# Antibody Fv variants against a DUF302 domain-containing protein

The target was a DUF302 domain-containing protein from Cytophagia.

Target sequence: MNTISRNFEGFDEVHLEELLKSNFKEIGFGVLHEIDFQETLQNKIGKDIGLYKQLQICNPSLAYEAIQLDPTIGIQLPCNVVIRKEENGLAVDIQSPLDSIPNNSPKDLRDMAEELTQKIEKLLEEIDN

Starting Fv, with the heavy chain (HC) and light chain (LC) each numbered sequentially: VH: QVQLQESGPGLVKPSETLSLTCTVSGFSVLDGAWHWVRQAPGKGLEWLGVIGAFLDTDYNTPFTSRLTISVDTSKNQFSLKLSSVTAADTAVYYCARSIFNYMEHWGQGTLVTVSS VL: EIVLTQSPDFQSVTPKEKVTITCRASQSVSHFLHWYQQKPDQSPKLLIKHATKLLSGIPSRFSGSGSGTDFTLTINSLEAEDAATYYCQQSLFLPWTFGQGTKLEIK

A model of the two together, with the target as the first chain:
């Protein structure tokens, strides 16, 4: 599994989440769903793990092509993003689009997934100044 | 080379719908976020709204009931419709592209006058 | 909504002088503050992104500083072609907002 991770110091939790959503929109991803694990675990078992939120992001062209090639690929879709509390700030972990396509995908699809991966890496770099 | 070009009628009657199109070249309209910004004569810049890759939109608060931004992927264009216009909507309208949260590419602007 | 307040609204300046324009945000926008130049009858032109980063092709006499709520655009040795209106703009929160503008004239 290819994971893109970056730590952010000096960011407010709500600000970073909104900024990520805005930037995903600009590089061709939409946010399909969110899971607030902090709230869920507090409600279900009375345990507070601190900020731990998952965003599920999707590039529709990539998803369509991947599903057409392998209908079982859906267990690897959509790309997950985790925003979590870290000792000295916040951390963001993002599943690479390369993990959202079949291993034997055609070159065009692999090139698209690689380009999207690079856009995500640049996105995190631009946010962190 | 990225180019954005606004087009549409320069004169619109009060209470009618202002309709503009931005033609995009050098990028797919699905690559980036696409904004409308306006400037009333002698006044400052006013951000109207944005449309992204999922065709999801965000509009500035005063315009949420009157503004529609849409994309035509077959023509590589995005459009603005502003309903129920008044003289206060007279402005130069700009389209712009953003990536990484800043608007680097702008159209040249088109003046729209709302007059009886 | 984030209100951006620029100072001054207008300044008449002599060539070669140092010019400073300020932008104050009603709450922190981190480094997501950008500066635009607009000459008469032209589109806005992005000068500085993310508070301090100069765009390619922009003269080095332009610089930006600040973060959070207080930002400054500086023109170190003003030239005649710098007569324009300057806007700050924040992109951390929707809706995106502009400052009211600062008009510079050459005297």
């Amino acid at each position: 599994m290819n994971t893109i991770s970056r730590n952010f110091e000096g960011f407010d939790e709500v600000h970073l989440e909104e900024l990520l959503k805005s930037n995903f929109k600009e590089i061709g991803f939409g946010v399909l769903h969110e899971i607030d694990f902090q709230e869920t675990l507090q409600n279900k078992i009375g345990k507070d793990i601190g900020l731990y939120k998952q965003l599920q992001i999707c590039n529709p062209s990539l998803a369509y092509e991947a599903i057409q090639l392998d209908p079982t690929i859906g267990i690897q879709l959509p790309c997950n993003v985790v925003i979590r509390k870290e000792e000295n700030g916040l951390a963001v972990d993002i599943q690479s689009p390369l993990d959202s396509i079949p291993n034997n995908s055609p070159k065009d699809l692999r090139d698209m997934a690689e380009e999207l991966t690079q856009k995500i890496e640049k996105l995190l770099e631009e946010i962190d100044n | 080379q990225v180019q954005l070009q606004e087009s549409g009628p320069g004169l619109v009657k009060p209470s009618e719908t202002l309709s503009l199109t931005c033609t995009v070249s050098g990028f797919s309209v699905l690559d980036g976020a696409w904004h409308w910004v306006r400037q009333a004569p002698g006044k400052g810049l006013e951000w109207l709204g944005v449309i992204g890759a999922f065709l999801d939109t965000d509009y500035n608060t005063p315009f949420t009931s009157r503004l529609t931004i849409s994309v035509d992927t077959s023509k590589n264009q995005f459009s603005l419709k502003l309903s129920s216009v008044t003289a206060a909507d007279t402005a130069v309208y700009y389209c712009a592209r953003s990536i990484f949260n800043y608007m680097e590419h702008w159209g040249q602007g088109t003046l729209v006058t709302v007059s009886s | 909504e984030i209100v951006l307040t620029q100072s001054p609204d207008f300044q008449s300046v002599t060539p070669k002088e140092k010019v400073t324009i300020t932008c104050r945000a009603s709450q922190s926008v981190s480094h997501f503050l950008h500066w635009y130049q607009q000459k008469p009858d032209q589109s806005p032109k992005l000068l500085i992104k993310h508070a301090t980063k100069l765009l390619s092709g922009i003269p080095s006499r332009f610089s930006g500083s600040g973060s959070g709520t207080d930002f400054t655009l500086t023109i170190n040795s003003l030239e005649a072609e710098d007569a324009a209106t300057y806007y700050c703009q924040q992109s951390l929160f929707l809706p995106w907002t502009f400052g009211q503008g600062t008009k510079l004239e050459i005297k």

Nothing was measured at the bench, and all structures and effects on binding were computed predictions.

## 1. HC positions 32 and LC 30

The first mutant combined G to Q at HC position 32 with S to T at LC position 30, and the calculation disfavored it. Each residue lay in the first CDR of its chain. Neither the mutant nor the starting Fv could be placed reliably on the target, so no contact explained the result. The starting Fv remained the baseline.

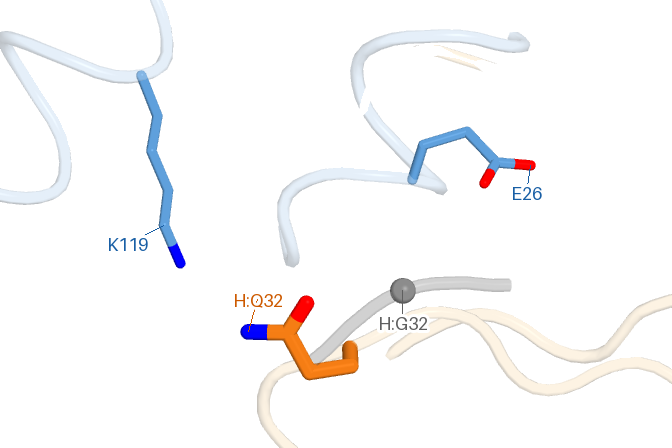
G to Q at HC position 32, with the old side chain gray, the new one orange and target E26 and K119 blue. Dashes in these pictures mark polar contacts in a single prediction; only those that persist from model to model count as bonds in the text.

## 2. HC positions 32 and 52

G to I at HC position 32, together with G to P at HC position 52 in CDR-H2, was expected to hurt. The binding geometry stayed uncertain. Glycine allows backbone shapes that isoleucine and proline resist, which may have mattered, but neither replacement could be blamed individually.

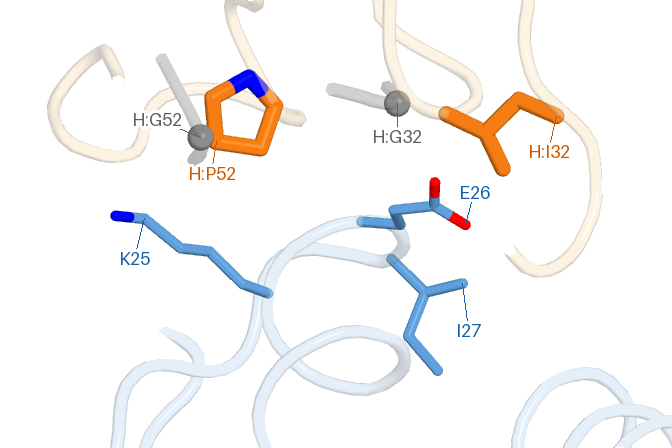
G to I at HC position 32 and G to P at HC position 52, with target K25, E26 and I27.

## 3. HC position 100 and LC position 93

The calculation disfavored F to V at HC position 100 paired with F to Y at LC position 93. CDR-H3 lost an aromatic ring and CDR-L3 gained a hydroxyl, but there was no dependable complex in which to interpret either change.

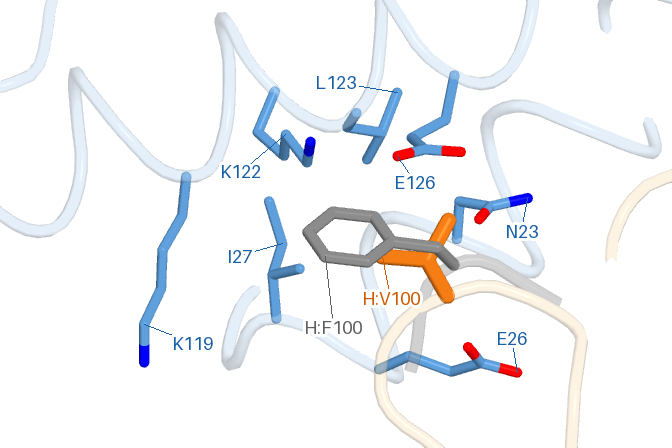
F to V at HC position 100, with target E26, K122, L123 and E126.

## 4. HC position 53

A to V at HC position 53 was expected to hurt. Branching close to the backbone might have constrained CDR-H2, although the contacts were too uncertain to say.

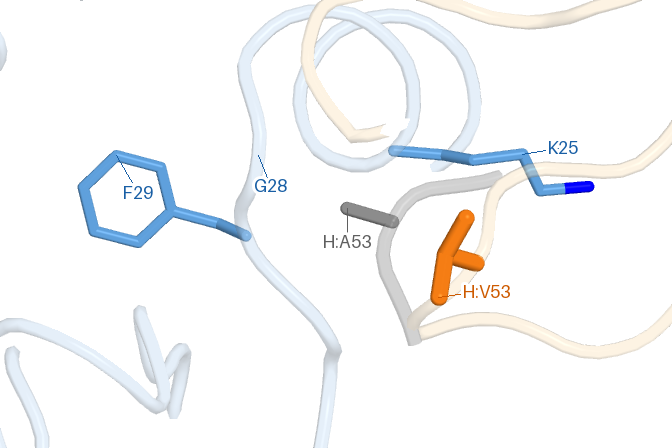
A to V at HC position 53, with target K25, G28 and F29.

## 5. HC position 33

A to K at HC position 33 was disfavored. A methyl group in CDR-H1 gave way to a long, charged side chain, and how either met the target was unresolved.

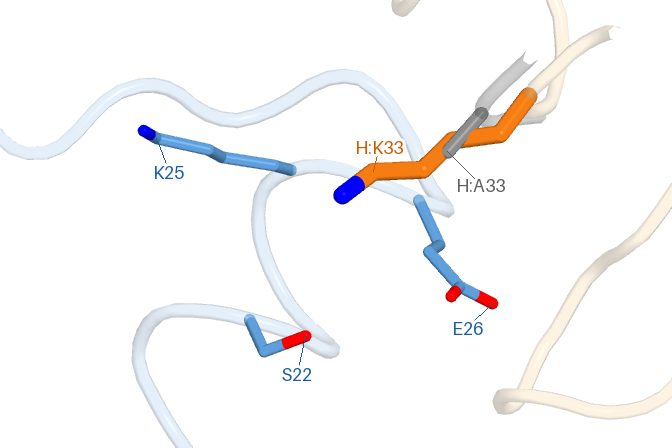
A to K at HC position 33, with target S22, K25 and E26.

## 6. HC position 99 and LC position 49

Combining I to L at HC position 99 with K to E at LC position 49 was expected to hurt. One replacement reshaped a CDR-H3 side chain and the other reversed a framework charge. No trustworthy contacts emerged to explain the outcome.

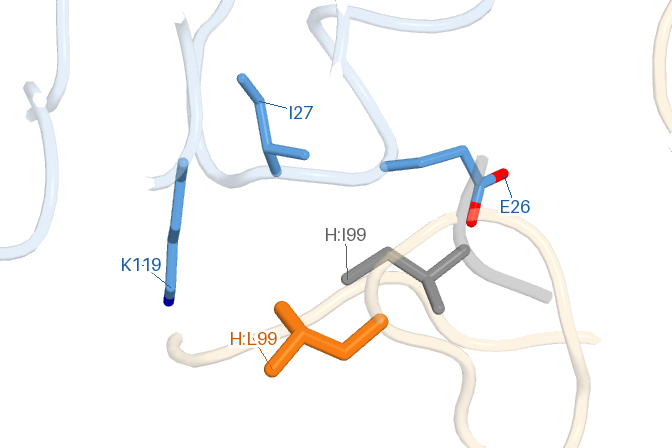
I to L at HC position 99, with target E26, I27 and K119.

## 7. HC position 100

F to L at HC position 100 was disfavored by the calculation. This suggested that hydrophobicity alone could not substitute for the ring, though the complex remained poorly defined. The baseline was still the starting Fv.

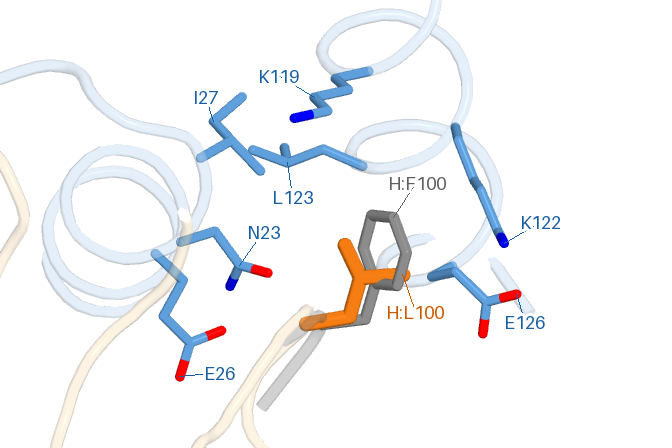
F to L at HC position 100, with target E26, K122, L123 and E126.

## 8. HC position 100

F to Y at HC position 100 was expected to help, and the mutant became the baseline. Unlike its parent, it took a well-defined position on the target. HC Y100 rested against target K122, L123 and E126, and its backbone hydrogen-bonded to target E26. Tyrosine plausibly suited this mixed surface by offering a ring to the leucine and a polar tip compatible with the charged neighbors.

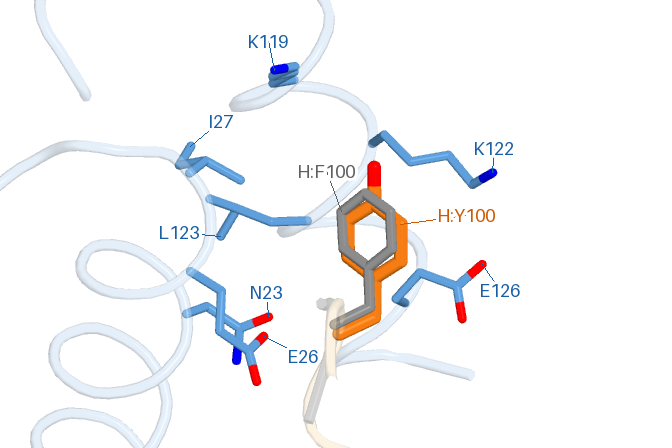
F to Y at HC position 100, with target E26, K122, L123 and E126.

## 9. HC positions 53 and 101

The calculation favored A to P at HC position 53 combined with N to L at HC position 101, and both entered the baseline. HC A53 had touched target G28 and shared a backbone hydrogen bond with target K25. Proline gave up that bond but lay against target K25, E26 and G28.

In CDR-H3, leucine exchanged the asparagine's hydrogen bonds to target S22 and N23 for packing against them, keeping the backbone bond to target E26. Elsewhere, HC F54 reached target G28 and LC H50 bonded to target N129, while LC L92 and F93 left target H15. Closer packing or a stiffer CDR-H2 may have outweighed the lost bonds, but the credit could not be divided.

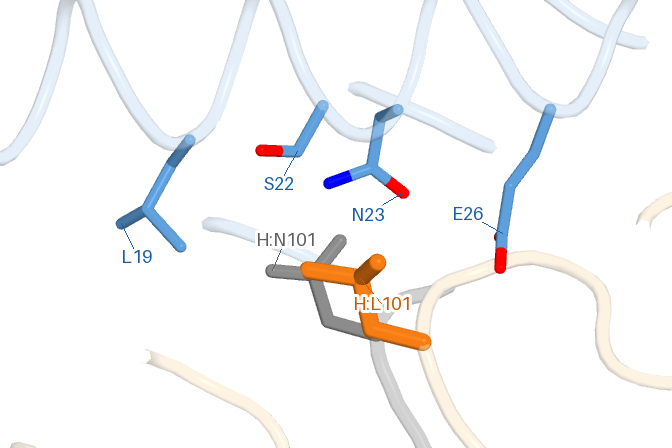
N to L at HC position 101, with target L19, S22, N23 and E26.

## 10. HC positions 54 and 98

F to Y at HC position 54 with S to R at HC position 98 was expected to hurt. The Fv shifted, and the CDR-H2 ring left target G28 and F29 for L32 and C58, retaining G30 and P60. HC S98 had hydrogen-bonded to target E26, whereas arginine formed a salt bridge with it and bonded to target N23.

Meanwhile, HC D31 lost its salt bridge to target K119, and HC G32 its backbone bond to target E26. The added bulk may have displaced more than the new ion pair repaid, though either replacement could have been responsible.

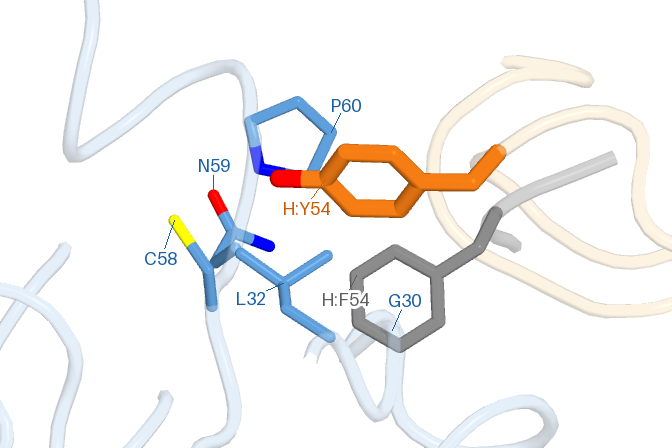
F to Y at HC position 54, with the old binder laid onto the new pose beside target G30, L32, C58 and P60.

## 11. LC position 31

H to K at LC position 31 made little predicted difference, and the baseline stood. The CDR-L1 histidine had contacted target F11 and N129 and bonded to the backbone of target I127. Lysine engaged only target N129, where a new hydrogen bond to the backbone perhaps offset the losses.

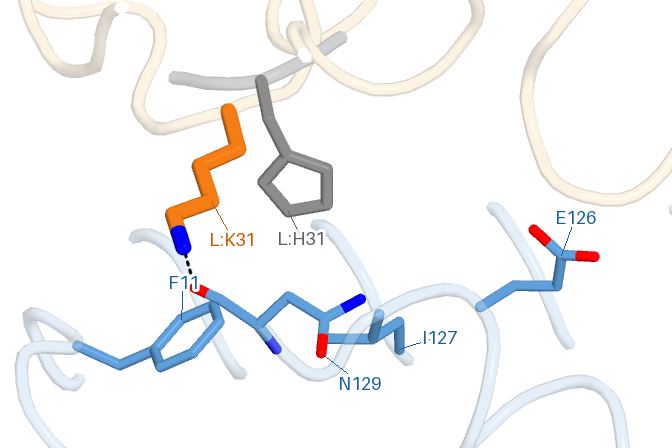
H to K at LC position 31, with target F11, I127 and N129.

## 12. LC position 92

The calculation was indifferent to L to F at LC position 92, which was not retained. The larger CDR-L3 side chain kept the contact with target L19 and extended to H15. However, LC H50 and K53 lost their hydrogen bonds to target N129, possibly canceling any benefit.

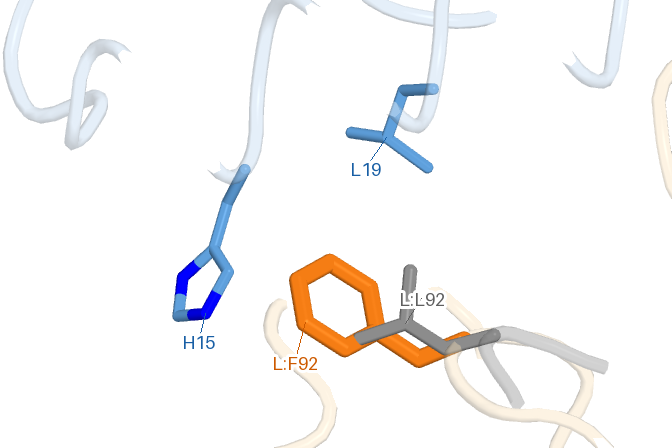
L to F at LC position 92, with target H15 and L19.

## 13. HC position 56

D to E at HC position 56 was expected to be roughly neutral, so aspartate stayed. Glutamate still touched target K25, but the salt bridges to that lysine from HC positions 56 and 58 disappeared. These ion pairs may have contributed little, as is common where water competes for the charges.

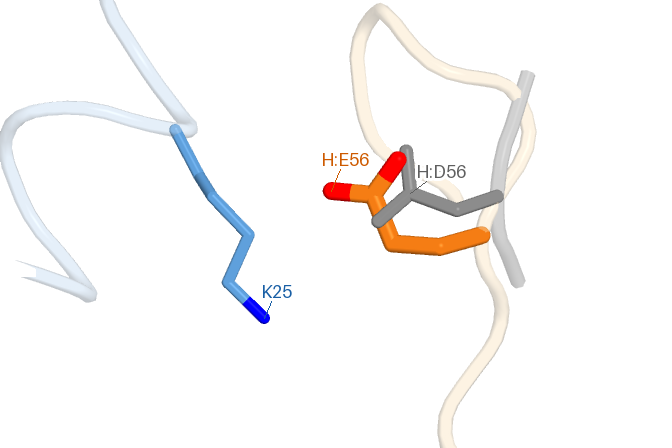
D to E at HC position 56, with target K25.

## 14. HC positions 101 and 102

L to Q at HC position 101 alongside Y to H at HC position 102 was disfavored. Glutamine preserved the backbone bond to target E26 and the contact with N23, but no longer lay against S22. HC Y102 had only grazed target E126, and histidine found no lasting partner. Reduced packing was a plausible cause, although the tyrosine might also have supported the loop.

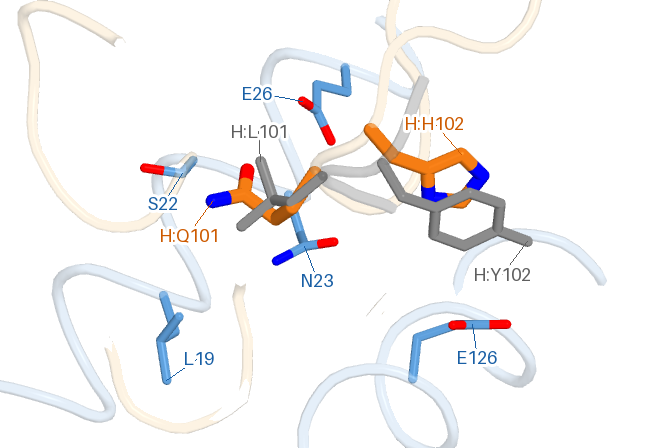
L to Q at HC position 101 and Y to H at HC position 102, with target S22, N23, E26 and E126.

## 15. HC position 53

P to K at HC position 53 was expected to hurt greatly. Proline had spanned target K25, E26 and G28, whereas lysine touched only G28, and HC D58 lost its salt bridge to target K25. A flexible, positive side chain probably fitted poorly beside that target lysine.

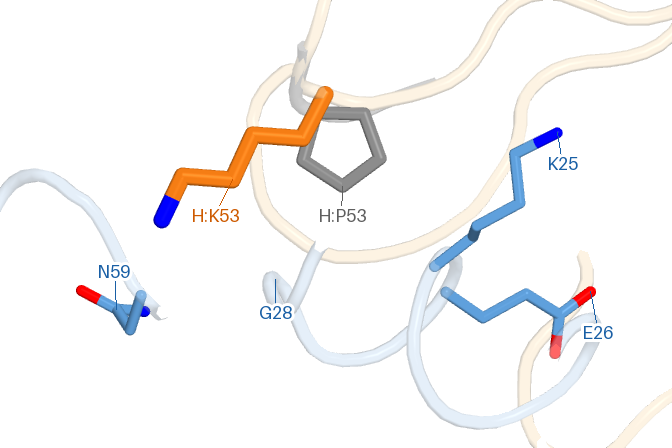
P to K at HC position 53, with target K25, E26 and G28.

## 16. HC position 54

F to L at HC position 54 was strongly favored by the calculation and joined the baseline. Phenylalanine had covered target G28, F29, G30 and P60, while leucine kept just G28 and P60. Across the interface, LC L92 and F93 regained target H15, and LC F93 regained target E18. Hydrogen bonds from HC G32 to target E26 and from LC K53 to target N129 were lost.

The smaller side chain may have let both chains settle more comfortably, but the contacts did not fully explain so large a gain.

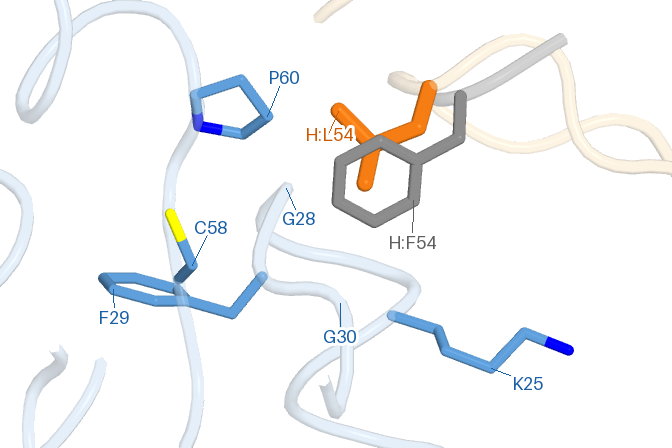
F to L at HC position 54, with target G28, F29, G30 and P60.

## 17. HC position 99

I to L at HC position 99, this time alone, left the prediction essentially unchanged and was not kept. Isoleucine had packed against target I27, whereas leucine merely brushed target E26 and I27. Snug contact here was apparently dispensable.

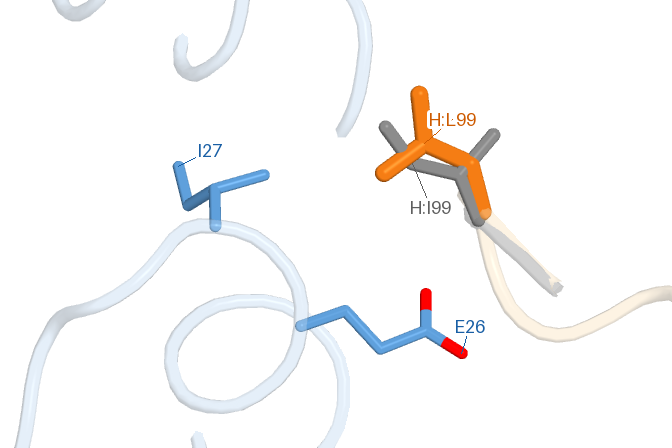
I to L at HC position 99, with target E26 and I27.

## The resulting design and the target's preferences

Mutant 16 was the best overall, strongly favored over the starting Fv and modeled with a confident interface. It carried A to P at position 53, F to L at position 54, F to Y at position 100 and N to L at position 101, all in the HC.

Final sequence: VH: QVQLQESGPGLVKPSETLSLTCTVSGFSVLDGAWHWVRQAPGKGLEWLGVIGPLLDTDYNTPFTSRLTISVDTSKNQFSLKLSSVTAADTAVYYCARSIYLYMEHWGQGTLVTVSS VL: EIVLTQSPDFQSVTPKEKVTITCRASQSVSHFLHWYQQKPDQSPKLLIKHATKLLSGIPSRFSGSGSGTDFTLTINSLEAEDAATYYCQQSLFLPWTFGQGTKLEIK

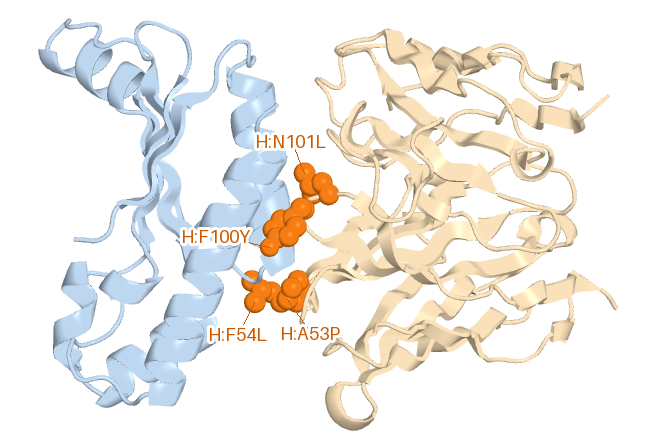
The whole final complex, with the target pale blue, the binder pale orange and side chains that differ from the start as orange spheres.

The predictions favored a binder centered on target E26, which hydrogen-bonded to HC S98 and the backbones of HC Y100 and L101. At HC position 100, against target K122, L123 and E126, they preferred tyrosine to phenylalanine or leucine. At HC position 54, against target G28 and P60, they much preferred leucine to phenylalanine. Compact proline at HC position 53 and nonpolar leucine at HC position 101 were favored as a pair.

Around this center, nonpolar LC F32, L92 and F93 covered target H15, E18, L19 and I127, while LC H31 and H50 supplied hydrogen bonds near the target's C terminus. HC D31 paired with target K119, HC D56 and D58 with target K25, and LC K49 with target E126. The single replacements tried at LC positions 31 and 92 and HC positions 56 and 99 were tolerated without gain.

The calculation argued against lysine or valine at HC position 53, lysine at HC position 33 and loss of the ring at HC position 100. On the weaker evidence of paired replacements, it also discouraged replacing HC G32, enlarging HC positions 54 and 98, and putting glutamine at HC position 101.